Interviewer: What chemical problem does this site pose for a binder?

Designer: It mixes greasy side chains with charged ones and a pair of histidines, spread over helices, strands and loops. Covering that surface displaces water, and any polar group buried along the way needs a new partner. The target is the ribosome assembly RNA-binding protein YhbY from a Myxococcales bacterium, and the binder is a nanobody.

Interviewer: The target sequence is: MARPAAKKKPLEPLTGRQRKHLRGLGHHVEPIVQIGHQGLTDAVAKAVDEALEHHELIKVKVGKNAPDPDRPAIADQLKDRLRCHVVQTMGRVITLYREASDEERRTITLPAVRPDEPEEEE

The starting nanobody is: QVQLVESGGGLVQPGGSLRLSCAASGSTSQLFLMGWYRQAPGEQRESVASMTIIRLPKYADSVKGRFTISRDNAKNTVALQMNSLKPEDTAVYYCHAEQFADNKYYNYWGQGTQVTVSS

Here is the predicted structure of the unmutated complex.
Amino acid sequence: MARPAAKKKPLEPLTGRQRKHLRGLGHHVEPIVQIGHQGLTDAVAKAVDEALEHHELIKVKVGKNAPDPDRPAIADQLKDRLRCHVVQTMGRVITLYREASDEERRTITLPAVRPDEPEEEE
Amino acid sequence: QVQLVESGGGLVQPGGSLRLSCAASGSTSQLFLMGWYRQAPGEQRESVASMTIIRLPKYADSVKGRFTISRDNAKNTVALQMNSLKPEDTAVYYCHAEQFADNKYYNYWGQGTQVTVSS
């Protein structure tokens, strides 16, 4: 079951420490979903949503023939549509993070937010 | 499809140790979660320990500090080191894996291995 729709406010951005932590954890993770010539379809979005709920930290690969090969635009679509964080965009690979709604599936603990730590853009 | 085969169960005295092992075979790519469940007679199957493909472990509260899960991604094996065993750990232990294939998640279970902790 998808999480209830959040109010229209954006998610809190990841801090630099949190982003670095997630990059380290995901260094060897292989992409799990590919976005092909039909782009970010409902089926692809559902697959990404399920993968985020199961593993919290995943990678998505954007194929060469995707309708919008610009990774920032696709990354923004994923972030907005799935209410998740974009940890990193490197080449055609987008690293995503979202805390599982099912507490039994949560395995990733982010470093605590420090009051004076600057936020980084996703 | 994926087949899971457990080994290492047996009879042990309280305070003793056992090491369970599970090997996955078949189409074993992208086993994102491997772990162990147990079921005692008359009880529901419960999660004991699991480890994601990025090697983040999770343990049931009842086994923390006594059990250690480990995983070899190259060999697709998962092991459970069980120390300081108690009679309440007596159960059939099942290997479990989740795989992502064809944009779906599949769950696989072993046949189980008996662990008996008794004086």

How should we read the comparisons?

Designer: Every structure, and every verdict on whether binding rises, falls or holds, is computed rather than measured. Each round is compared with the parent sequence, meaning the best design so far. Numbering runs sequentially along each chain, without an antibody scheme, and replacements are always in the binder.

Interviewer: Which direction does predicted binding move with L56->Y, in CDR2?

Designer: Downward. The binder's L56 rests against the target's L25, T107 and I108, whereas the tyrosine variant has no reliable modelled placement. A bigger ring with a polar tip may fit that patch poorly, though there are no trustworthy new contacts to confirm it. Leucine stays.

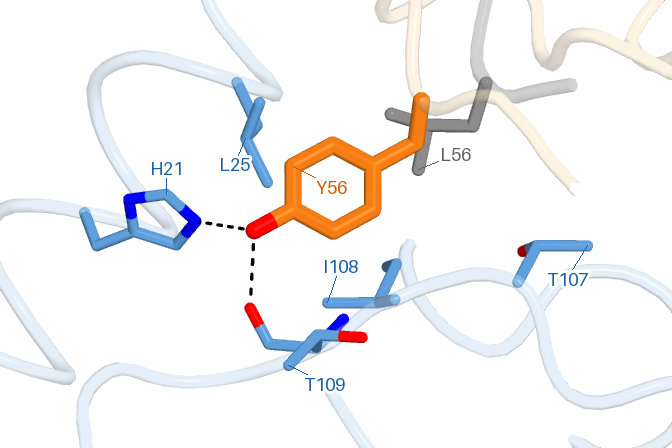
L56->Y near the target's L25, T107 and I108, with the old side chain gray, the new one orange and target residues blue. Here and below, any dashes link polar atoms that lie close in one sampled model; only those that persist from model to model count as bonds in the text.

Interviewer: True or false: relative to the parent sequence, F100->W in CDR3 is expected to favor binding.

Designer: True, and by a large margin. Phenylalanine touches the target's I32 and V33. Tryptophan keeps both, extends to A47 and A51 on a target helix, and hydrogen-bonds to the backbone of I32. Its larger ring system probably covers this nonpolar patch more fully. W100 joins the parent sequence.

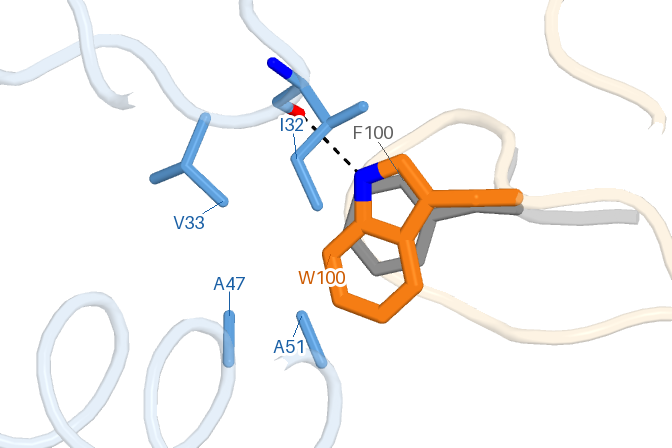
F100->W with the target's I32, V33, A47 and A51.

Interviewer: Is the I54->D variant, in CDR2, predicted to bind worse?

Designer: Yes, far worse. The binder's I54 only grazes the target's L25, V29, L57 and I108, yet with aspartate no convincing complex emerges. Those neighbors are all hydrophobic, so a carboxylate would likely lose water without finding a partner. The replacement is dropped.

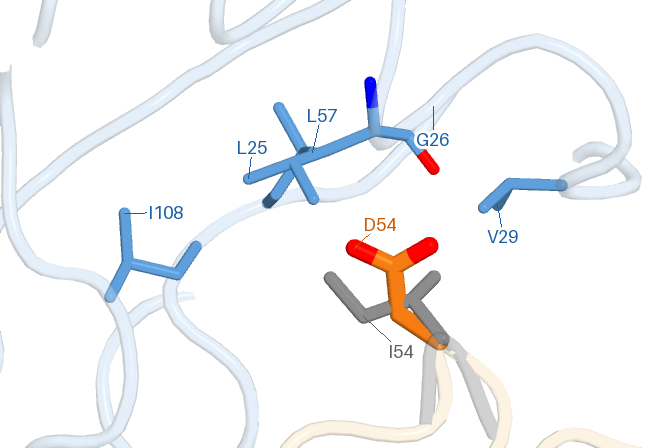
I54->D laid onto the parent's pose, beside the target's L25, V29, L57 and I108.

Interviewer: Which way does computed binding go with Q30->Y in CDR1 and E98->Q in CDR3 together?

Designer: Steeply downward. In the parent, Q30 hydrogen-bonds to the backbone of the target's P31, and E98 forms a salt bridge with the target's R105. The variant cannot be placed with confidence. Losing the amide or the charge could be responsible, but this round cannot separate them. Neither replacement is kept.

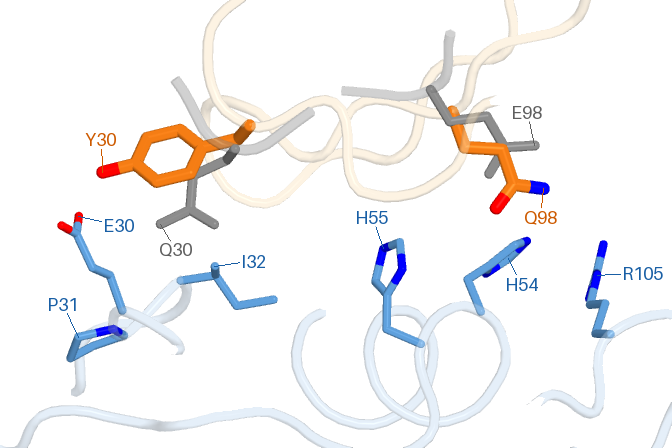
Q30->Y and E98->Q with the target's P31, H54, H55 and R105.

Interviewer: True or false: F32->L in CDR1 with Y105->S in CDR3 would improve predicted binding.

Designer: False; the pair is predicted to weaken it greatly. The binder's L32 still meets the target's I32 and H55. But its Y105 lies against the target's E50, A51, H54 and H55, hydrogen-bonding to H55, while serine only brushes H54.

The binder's E98 also trades its salt bridge for hydrogen bonds to both histidines, and W100 gains the target's E50 while losing A47 and its backbone bond. The shortened side chain at 105 is a plausible cause, though the leucine may contribute. The parent stands.

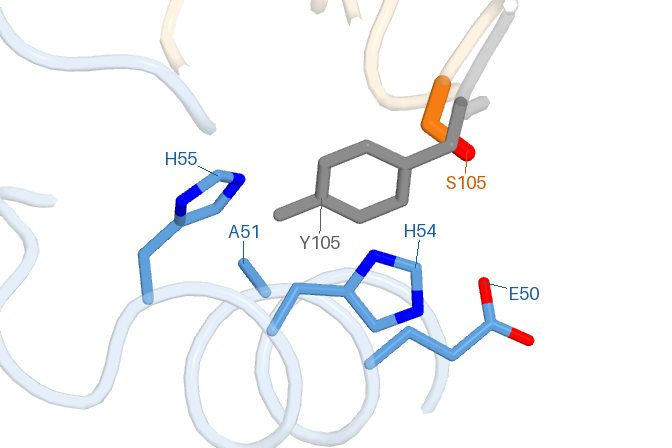
Y105->S with the target's E50, A51, H54 and H55.

Interviewer: Is Y105->T alone expected to bind worse?

Designer: Yes, much worse. Threonine holds on to the target's H54 but gives up E50, A51 and H55. New hydrogen bonds from the binder's K58 to the target backbone at E103 and E104 do not compensate. This suggests that binder position 105 needs a longer reach, and tyrosine remains in the parent.

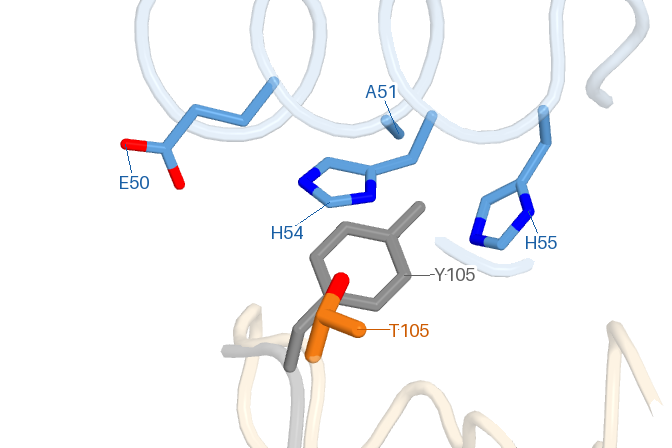
Y105->T beside the target's E50, A51, H54 and H55.

Interviewer: Which direction does modelled binding move with E98->P?

Designer: Sharply downward. The binder's E98 pairs with the target's R105, and the proline variant yields no dependable pose. Proline removes the charge and also restricts the backbone, so either the lost pairing or a distorted CDR3 could explain it. Glutamate is retained.

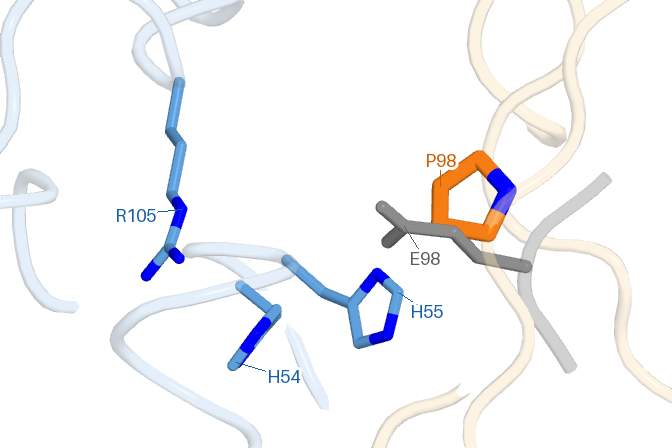
E98->P with the target's H54, H55 and R105.

Interviewer: True or false: W100->S is predicted to favor binding.

Designer: False; it is predicted to disfavor binding heavily. Tryptophan spans the target's I32, V33, A47 and A51, and with serine the nanobody has no credible placement. Such a small polar group presumably leaves that patch uncovered. The parent keeps W100.

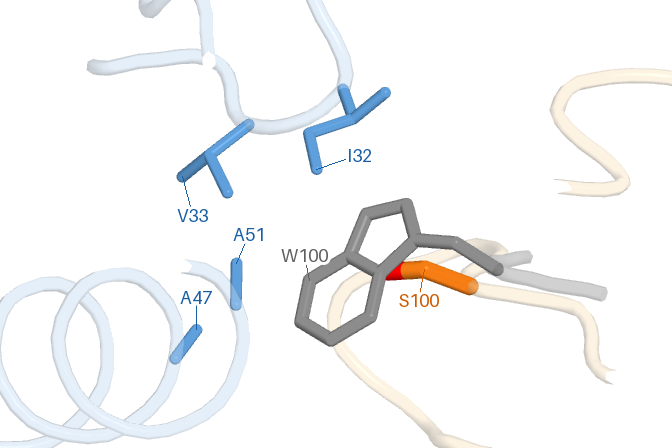
W100->S beside the target's I32, V33, A47 and A51.

Interviewer: Is the F32->V variant going to bind worse, by the predictions?

Designer: Yes, far worse. The binder's F32 sits against the target's I32 and H55, while the valine complex is too uncertain to interpret. Valine is also hydrophobic, so greasiness alone seems insufficient, and the ring's length or flat face may matter. F32 stays.

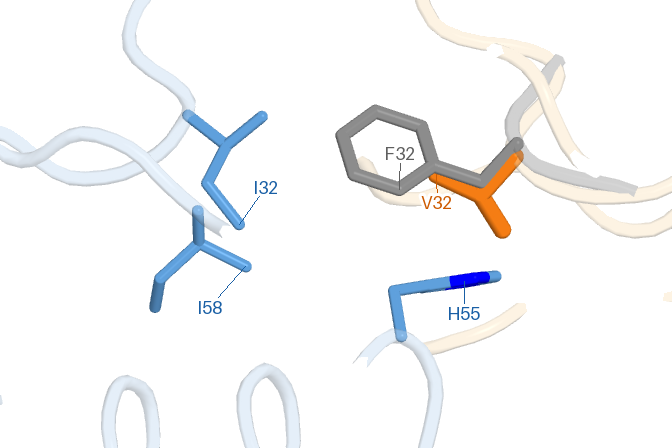
F32->V laid onto the parent's pose, with the target's I32, H55 and I58.

Interviewer: Where does predicted binding go with L56->I?

Designer: Nowhere; it stays about flat. Both side chains contact the target's T107 and I108. Nearby, the binder's K58 exchanges packing against the target's E104 for a hydrogen bond to its backbone. The position appears to accept either aliphatic shape at this size, and the parent keeps leucine.

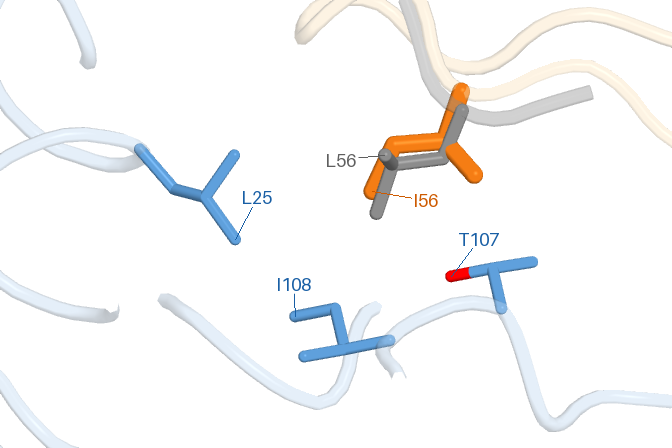
L56->I with the target's L25, T107 and I108.

Interviewer: True or false: T52->N and I54->L together, both in CDR2, would favor computed binding.

Designer: True. Where threonine simply leans on the target's T107, asparagine hydrogen-bonds to it. Leucine settles against the target's L25, L57 and I108, which isoleucine only skims, and the binder's K58 gains contact with T107 too. The polar bond, the closer hydrophobic fit or both may account for the gain, since neither replacement is isolated. Both enter the parent sequence.

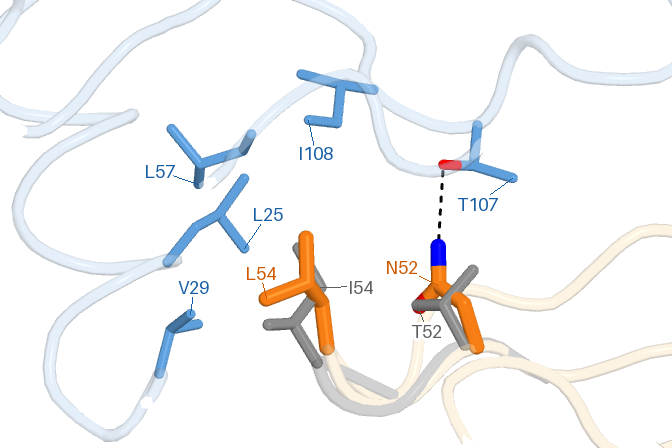
T52->N and I54->L with the target's L25, V29, L57, T107 and I108.

Interviewer: Is the Y105->R variant expected to bind worse?

Designer: No, better. Arginine gives up tyrosine's contacts with the target's A51 and H55, but still lies along E50 and H54 and adds a salt bridge to E50. A long chain ending in a positive charge seems to suit that acidic spot.

The rest of the interface adjusts, which may also contribute. The binder's Q30 bonds to the target backbone at P31, and its I53 meets the target's V29. Its E98 leaves the target's R105 for a hydrogen bond to H55, while W100 loses the target's A47 and the bond to I32. The arginine is carried forward.

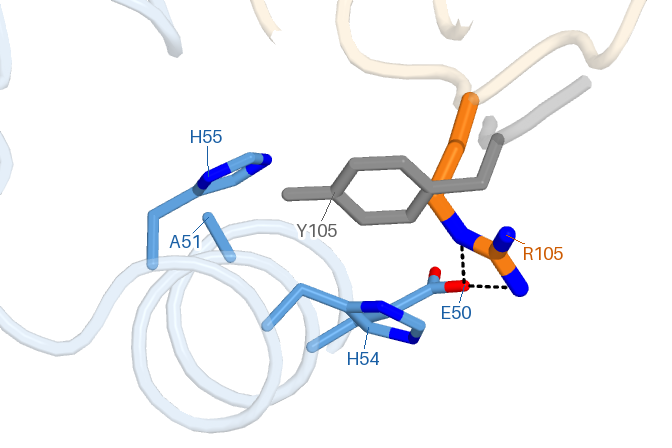
Y105->R with the target's E50, A51, H54 and H55.

Interviewer: Which direction does predicted binding move with W100->E?

Designer: Far downward. Tryptophan now covers the target's I32, V33, E50 and A51. Glutamate keeps only I32 of those, although it touches and hydrogen-bonds to the target's H55. The binder's E98 shifts from that histidine to H54, and the binder's R105 loses its salt bridge. The likely costs are reduced nonpolar coverage and an extra negative charge near the target's E50. The parent is unchanged.

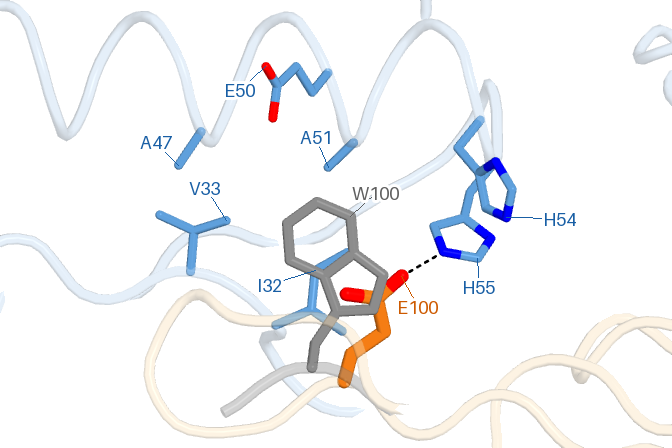
W100->E with the target's I32, V33, E50, A51 and H55.

Interviewer: True or false: F32->D with R105->I is expected to favor binding.

Designer: False; expected binding falls a long way. Aspartate stays against the target's H55 but loses I32. Isoleucine stays against the target's H54 but loses E50 and the salt bridge, and the binder's E98 no longer bonds to H55. Each replacement removes a plausible chemical match, so neither takes sole blame. Both are discarded.

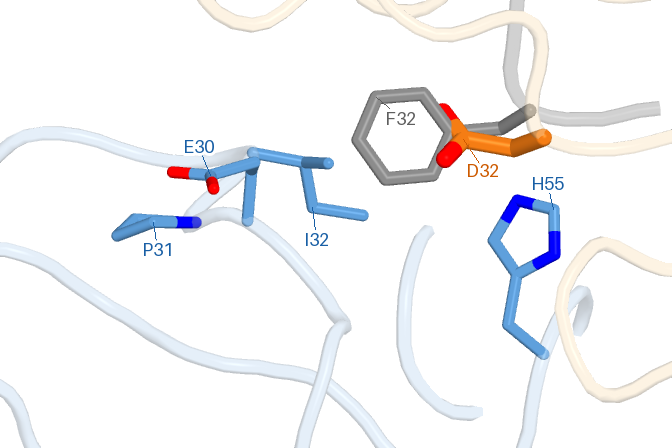
F32->D with the target's E30, P31, I32 and H55.

Interviewer: Is N103->Y, in CDR3, predicted to bind worse?

Designer: Yes, much worse. Asparagine touches the target's V33 and hydrogen-bonds to the backbone of Q34. Tyrosine preserves both and adds the target's V44 and A47. The binder's W100 also gains the target's H54 and H55, while its I53 loses V29. These contacts do not explain the drop, and a fuller-looking interface need not be a better one. N103 stays.

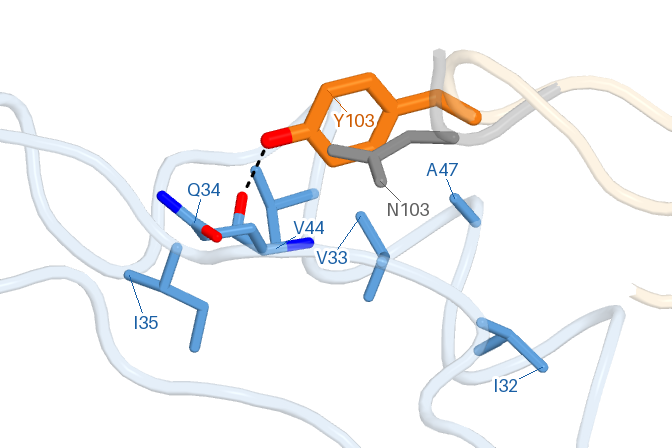
N103->Y with the target's V33, Q34, V44 and A47.

Interviewer: Which way does computed binding move with W100->Y?

Designer: Downward. Tyrosine retains the target's I32 and A51 and gains packing and a hydrogen bond with H55, but lets go of V33 and E50. The loss is milder than with serine or glutamate, which suggests that a smaller aromatic ring does part of tryptophan's job. W100 is retained.

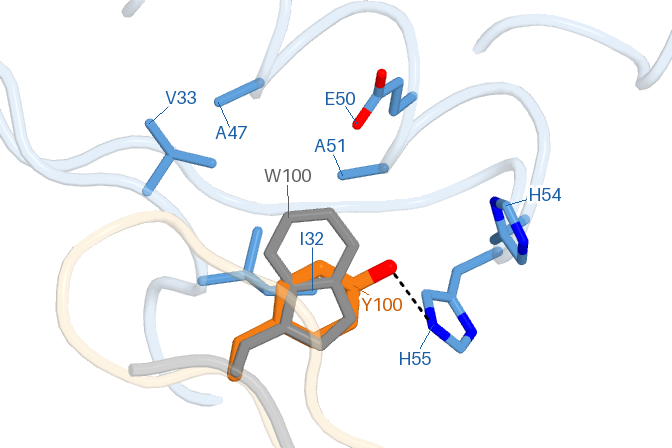
W100->Y with the target's I32, V33, E50, A51 and H55.

Interviewer: Which design comes out best overall?

Designer: The one carrying T52->N, I54->L, F100->W and Y105->R. It is predicted to bind far better than the start, and its interface is modelled with confidence.

Its sequence is: QVQLVESGGGLVQPGGSLRLSCAASGSTSQLFLMGWYRQAPGEQRESVASMNILRLPKYADSVKGRFTISRDNAKNTVALQMNSLKPEDTAVYYCHAEQWADNKRYNYWGQGTQVTVSS

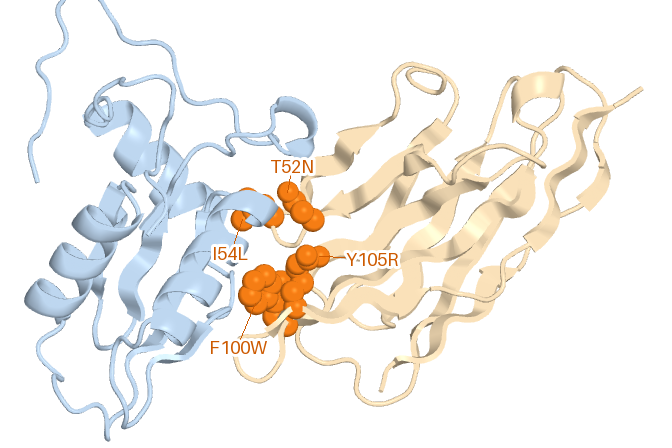
The whole final complex, with the target pale blue, the binder pale orange and the side chains that differ from the start as orange spheres.

Interviewer: So what does this target want from a binder?

Designer: The predictions favor aromatic cover around the target's I32, from tryptophan at binder position 100 and phenylalanine at 32. At binder position 105 they favor a side chain long enough to reach the target's E50, with arginine ahead of tyrosine.

In CDR2, they favor medium aliphatic residues at 54 and 56, facing the target's patch around I108. The binder's L54 and N52 are supported as a pair, with the asparagine bonding to the target's T107. The predictions also favor keeping the binder's E98 and N103, which bond to the target's H55 and the backbone of Q34, respectively.

They argue against acidic residues facing the hydrophobic patches, small side chains at binder positions 32, 100 and 105, proline at 98, and tyrosine at 56 or 103.